The target is a DUF1904 domain-containing protein from Bacillota. Its site consists mostly of loop and helix residues, with charged and aromatic side chains alongside exposed backbone.

Target sequence: MPQIRIRGVKKEDIKTISKEMVDNLEKIIGCPRDYFTIEVLNSTFIQDGEETDGYPFVEVAWFDRGQEIRDKVAEEITMRVKGVTGANVVDVAFSTFEKNSYYENGGHF

Starting antibody Fv: VH: QVQLQESGAGLVKPSETLSLTCGVAGGSVTGYHRSWIRQPPGKGLEWIGEISLRRNLYYNPSLKSRVTISVDTSKSQFSLKLSSVTAADTAVYYCARVLRGNVDFLAFAYWGQGTLVTVSS VL: DIQMTQSPSILSASVGDRVTITCRASQSVGRWVAWYQQKPGKAPTLVIYDADDLQSGVPSRFSGTESGTEFTLTISSLQPDDFATYYCQQHFKNSVTFGQGTKLEIK

Every structure here is modelled, and every gain, loss or tie in binding is computed rather than measured. Numbering is sequential along each chain. Binder residues are marked heavy or light, and all others belong to the target. Each trial is compared with the baseline, the best design so far.

Trial 1 combines heavy H33G, Y58R and V103K with light D53N. Once these are introduced, the predicted interaction weakens sharply. The original residues hold target Tyr35, Asp34, the aromatic patch of Phe63, Tyr102 and Phe109, and Lys99, respectively. The variant cannot be placed reliably, so the cause stays open.

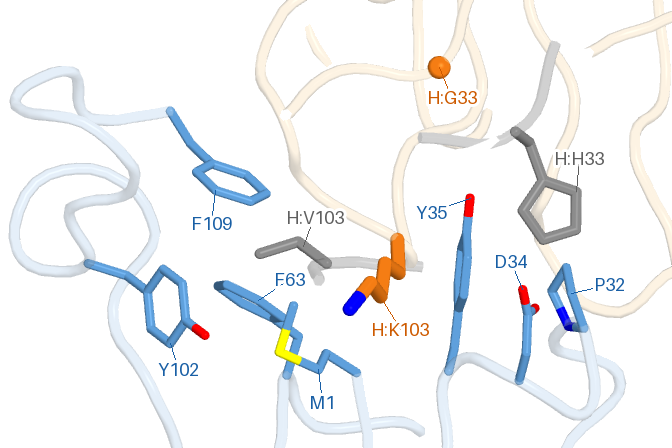
Heavy V103K and H33G near target Tyr35, Phe63 and Phe109, with old side chains gray, new ones orange and target residues blue. The close-ups each come from a single predicted structure, whose polar contacts are dashed; the description keeps to bonds found in a majority of the models.

Trial 2 makes heavy Y32F, S52N, R100L and F105M. Think of this set as a downgrade to predicted binding. Heavy Met105 keeps the phenylalanine's partners, but target Glu104 loses a hydrogen bond from heavy Tyr32 and a salt bridge from heavy Arg100. Removing polar partners from a carboxylate is a plausible cost.

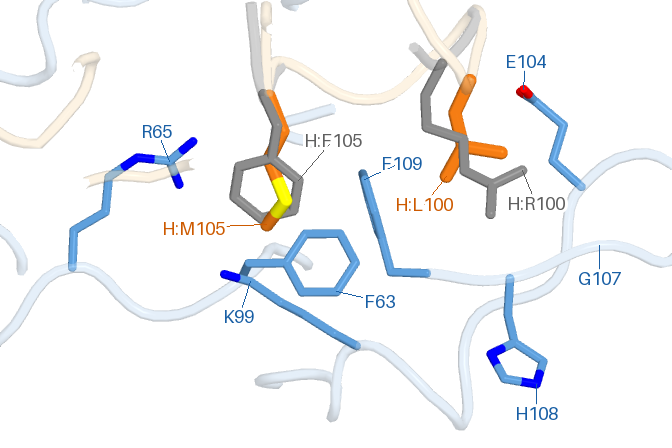
Heavy R100L and F105M with target Phe63, Lys99, Glu104 and Phe109.

Trial 3 joins heavy V98I, R100P and N102I to light K93A. The modelled variant looks like a worse binder than the baseline. Light Ala93 keeps the backbone bond to Gly30, but heavy Pro100 only grazes Glu104 and Phe109, and heavy Ile102 lacks the backbone bond to Met1. Either loss could contribute.

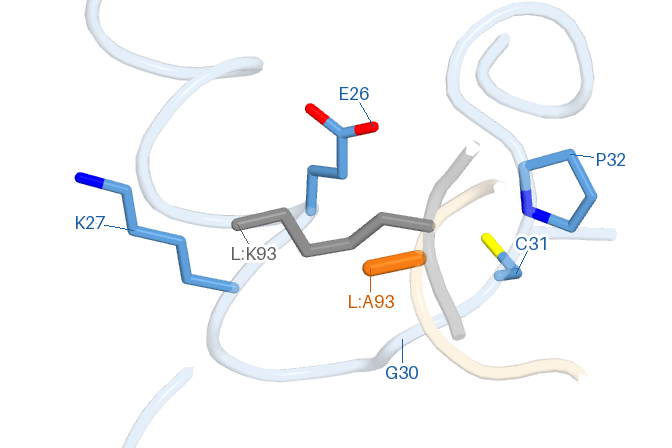
Light K93A beside target Glu26 and Gly30.

Trial 4 tests heavy G101E alone, and the prediction is a far looser binder. The glycine's backbone hydrogen-bonds to Glu104, while the variant has no dependable structure. Glutamate may crowd the loop and repel that acidic neighbour.

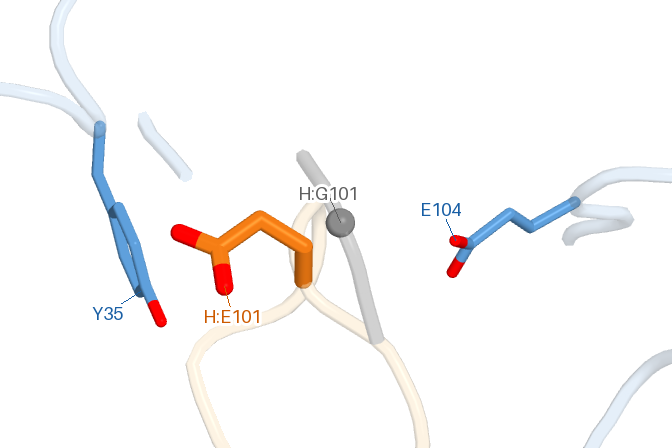
Heavy G101E with target Tyr35 and Glu104.

Trial 5 introduces heavy S52R, R54N, G101K and F105D. With these in place, the target is expected to be engaged far worse. No binding arrangement emerges with confidence. The substitutions alter hydrogen-bond partners of Asp34 and Glu104 and put a charge where a ring meets Phe63 and Phe109, leaving several suspects.

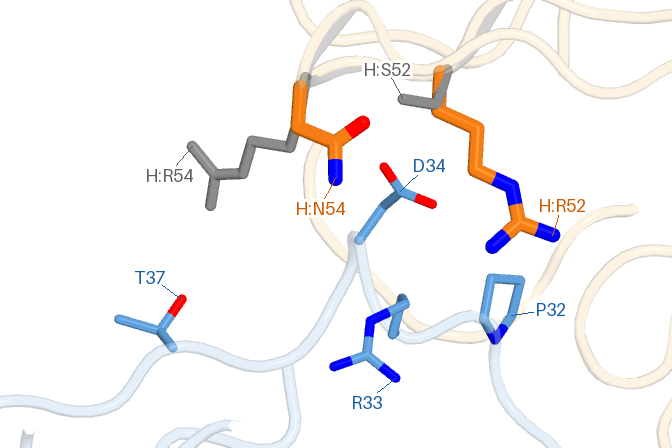
Heavy R54N and S52R, laid onto the earlier design's pose, near target Asp34 and Thr37.

In trial 6, light G30N is a gain for predicted binding. Glycine makes no lasting contact here, whereas asparagine hydrogen-bonds to the backbone of Ile28 and Ile29 and rests against Ile69. Its short amide seems well suited to exposed peptide groups. The substitution enters the baseline.

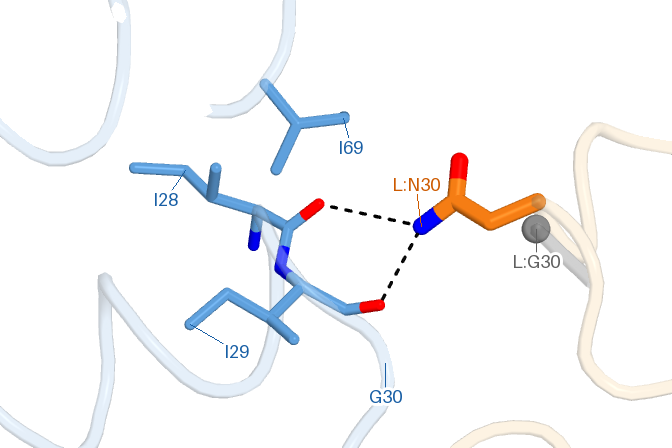
Light G30N with target Ile28, Ile29 and Ile69.

Trial 7 pairs heavy G101N and D104N with light D53Q and N94T. Once they are introduced, the computed interaction weakens greatly. Heavy Asn101 adds contact with Tyr35, but heavy Asn104 lets go of it, and the salt bridges from light Asp53 to Lys99 and heavy Arg100 to Glu104 disappear. The losses apparently outweigh the addition.

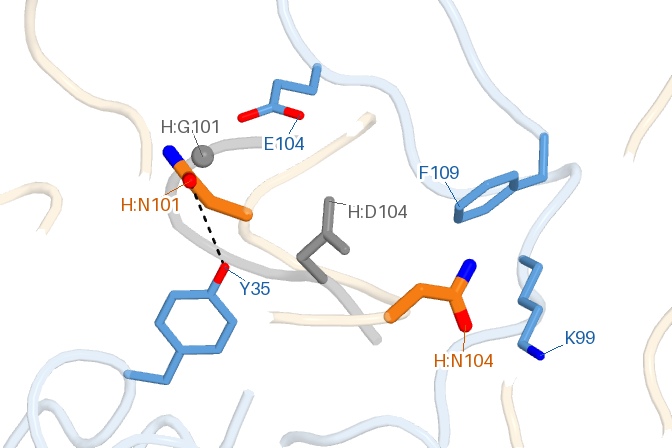
Heavy D104N and G101N with target Tyr35 and Glu104.

Trial 8 makes heavy Y32N. Think of it as a large downgrade to expected binding. The tyrosine hydrogen-bonds to Glu104, and the variant yields no trustworthy placement. Asparagine is also polar, so the ring's reach or its support of nearby loops may be what is missing.

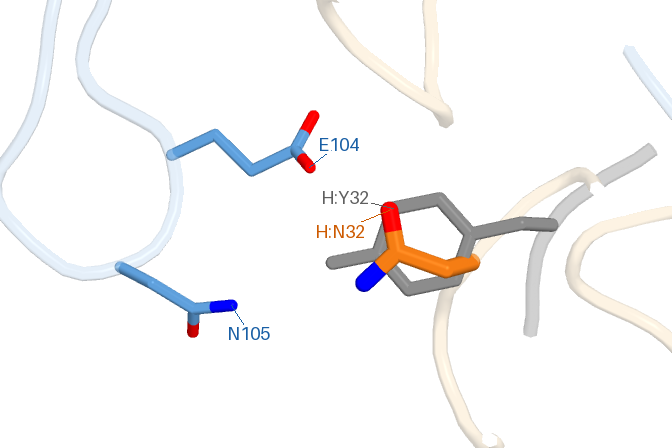
Heavy Y32N near target Glu104 and Asn105.

In trial 9, the light W32Y variant looks like a better binder in the prediction. Tryptophan lies against Gly30, Cys31 and Arg65 and bonds to the Ile29 backbone. Tyrosine keeps that packing but bonds to the Cys31 backbone and Arg65, suggesting its hydroxyl is better positioned. It is carried forward with light G30N.

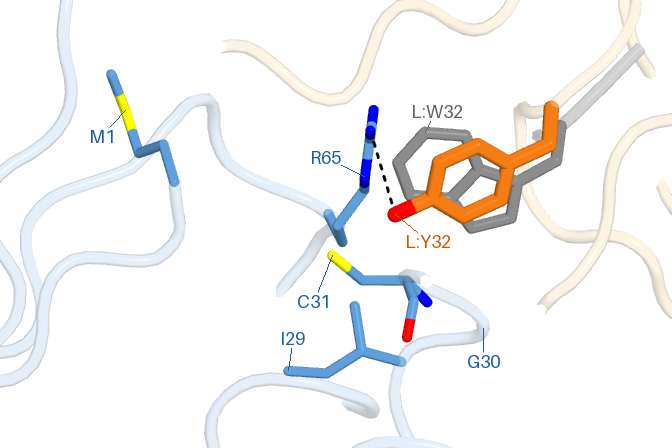
Light W32Y among target Ile29, Gly30, Cys31 and Arg65.

Trial 10 combines heavy V98W and D104W with light N30Y and F92Y. Predicted binding is on par with the baseline, which is retained. Heavy Trp104 spreads over a wider surface, including Met1, Pro2 and Pro32, but forfeits the salt bridge to Arg65, while heavy Phe105 leaves Lys99 and Phe109. The trades may cancel.

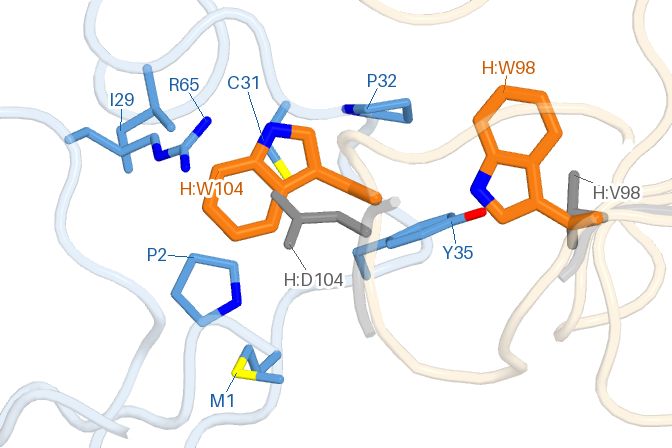
Heavy D104W and V98W with target Met1, Pro32, Tyr35 and Arg65.

Trial 11 tests heavy R100V. With it in place, the target is predicted to be engaged worse. Valine still touches Glu104 and Phe109 but cannot reproduce arginine's salt bridge to Glu104 or its hydrogen bond to the His108 backbone. Packing alone appears insufficient here.

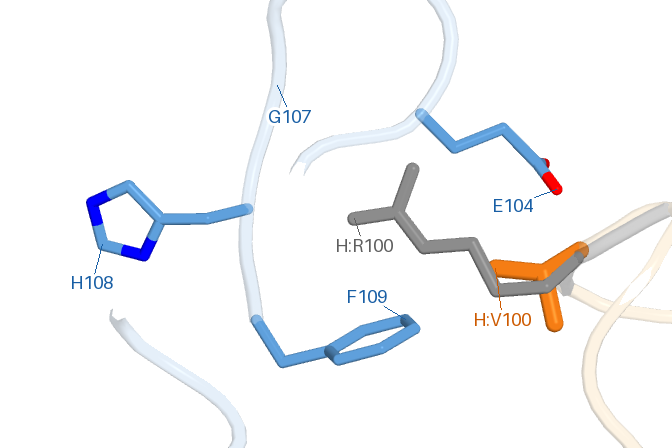
Heavy R100V beside target Glu104, His108 and Phe109.

Trial 12 brings together heavy R100S, N102R and L106P and light H91R. The set is a gain for computed binding, and all four join the baseline. Heavy Ser100 replaces the Glu104 salt bridge with a hydrogen bond, and its backbone bonds to Tyr35. Heavy Arg102 keeps the backbone bond to Met1 and adds one to Glu104. Heavy Pro106 holds Pro32 but releases Tyr35, and light Arg91 remains peripheral. The heavy CDR3 loop may sit more favorably, though no single substitution can be credited.

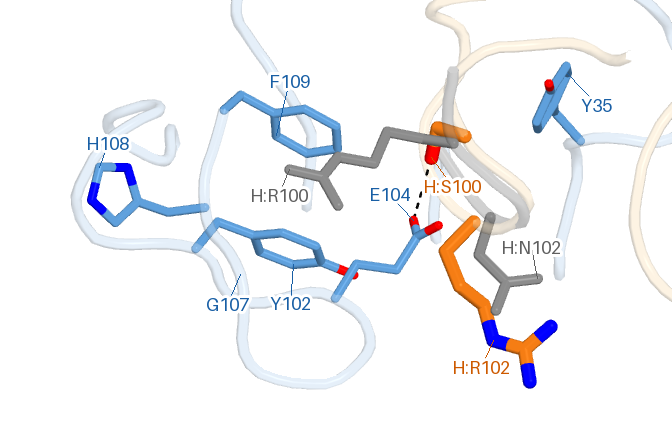
Heavy R100S and N102R with target Tyr35, Glu104 and Phe109.

Trial 13 makes heavy L99M with light N30M, Y49D and K93N. Once these are introduced, the modelled interaction weakens steeply. Light Asn93 gains bonds to the target backbone, but light Met30 cannot keep those to Ile28 and Ile29, and light Asp49 loses a faint contact with Lys99 and Phe109. These shifts do not readily explain so large a drop.

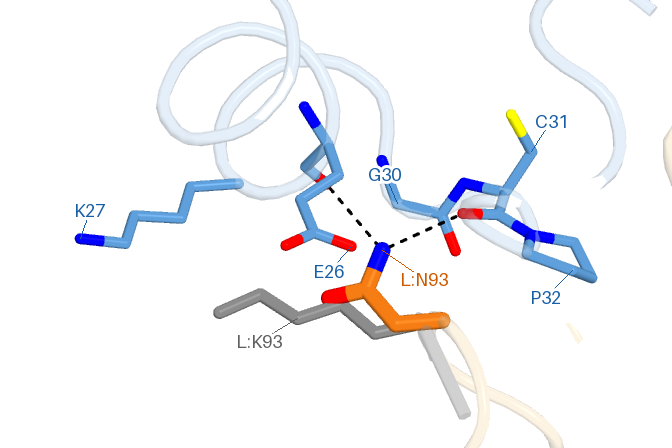
Light K93N near target Glu26, Gly30 and Cys31.

Trial 14 tests heavy L99N. Think of it as a predicted downgrade. Both side chains meet Phe109, but an amide probably suits that ring less well than leucine does. Heavy Asp104 also loses its salt bridge and backbone bond to Arg65, suggesting an effect along the loop.

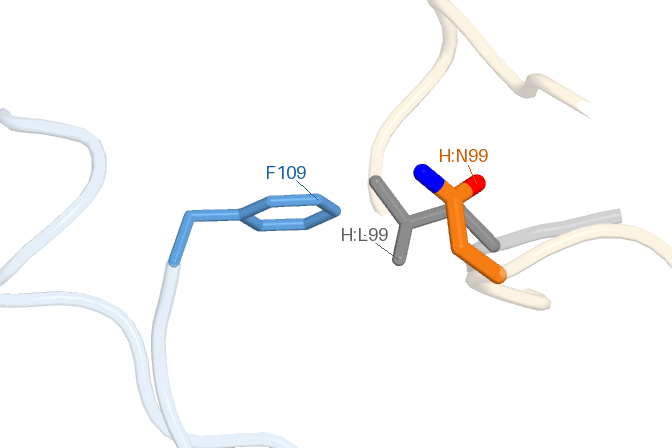
Heavy L99N beside target Phe109.

In trial 15, the heavy V103A variant looks like neither a better nor a worse binder by computation, and the baseline stands. Alanine loses Tyr102 but still reaches Phe63 and Phe109, which may be enough.

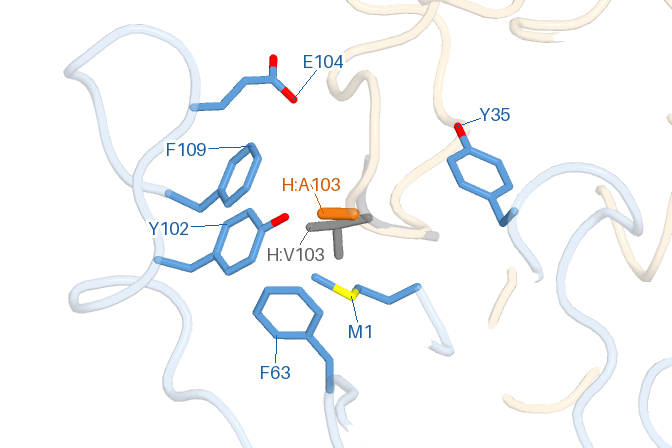
Heavy V103A with target Phe63, Tyr102 and Phe109.

The best design overall comes from trial 12 and is predicted to bind far better than the start. It carries heavy R100S, N102R and L106P, and light G30N, W32Y and H91R.

Final sequence: VH: QVQLQESGAGLVKPSETLSLTCGVAGGSVTGYHRSWIRQPPGKGLEWIGEISLRRNLYYNPSLKSRVTISVDTSKSQFSLKLSSVTAADTAVYYCARVLSGRVDFPAFAYWGQGTLVTVSS VL: DIQMTQSPSILSASVGDRVTITCRASQSVNRYVAWYQQKPGKAPTLVIYDADDLQSGVPSRFSGTESGTEFTLTISSLQPDDFATYYCQQRFKNSVTFGQGTKLEIK

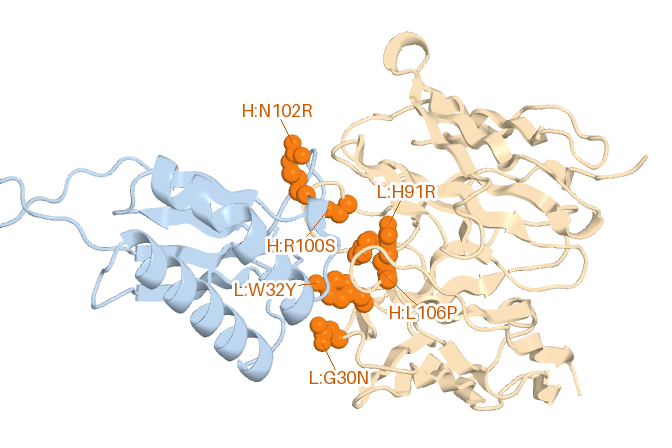
The final complex, with the target pale blue, the binder pale orange and side chains that differ from the start as orange spheres.

Against this target, the predictions favor well-placed hydrogen bonds around hydrophobic packing. The clearest evidence supports an amide at light 30, facing the Ile28 and Ile29 backbone, and tyrosine at light 32, facing Arg65. Near target Glu104, they favor tyrosine at heavy 32, glycine at heavy 101 and a hydrogen-bonding side chain at heavy 100: arginine, or serine with its accompanying substitutions. The aromatic patch suits nonpolar residues such as heavy Leu99, heavy Phe105 and either valine or alanine at heavy 103.

The final model also surrounds Asp34 with heavy Ser52, Arg54, Asn56 and Tyr58, and pairs Arg65 and Lys99 with aspartates at heavy 104 and light 50 and 53, although none of these is tested alone. The predictions argue against enlarging heavy Gly101, shrinking heavy Tyr32, making heavy 99 polar or making heavy 100 purely hydrophobic.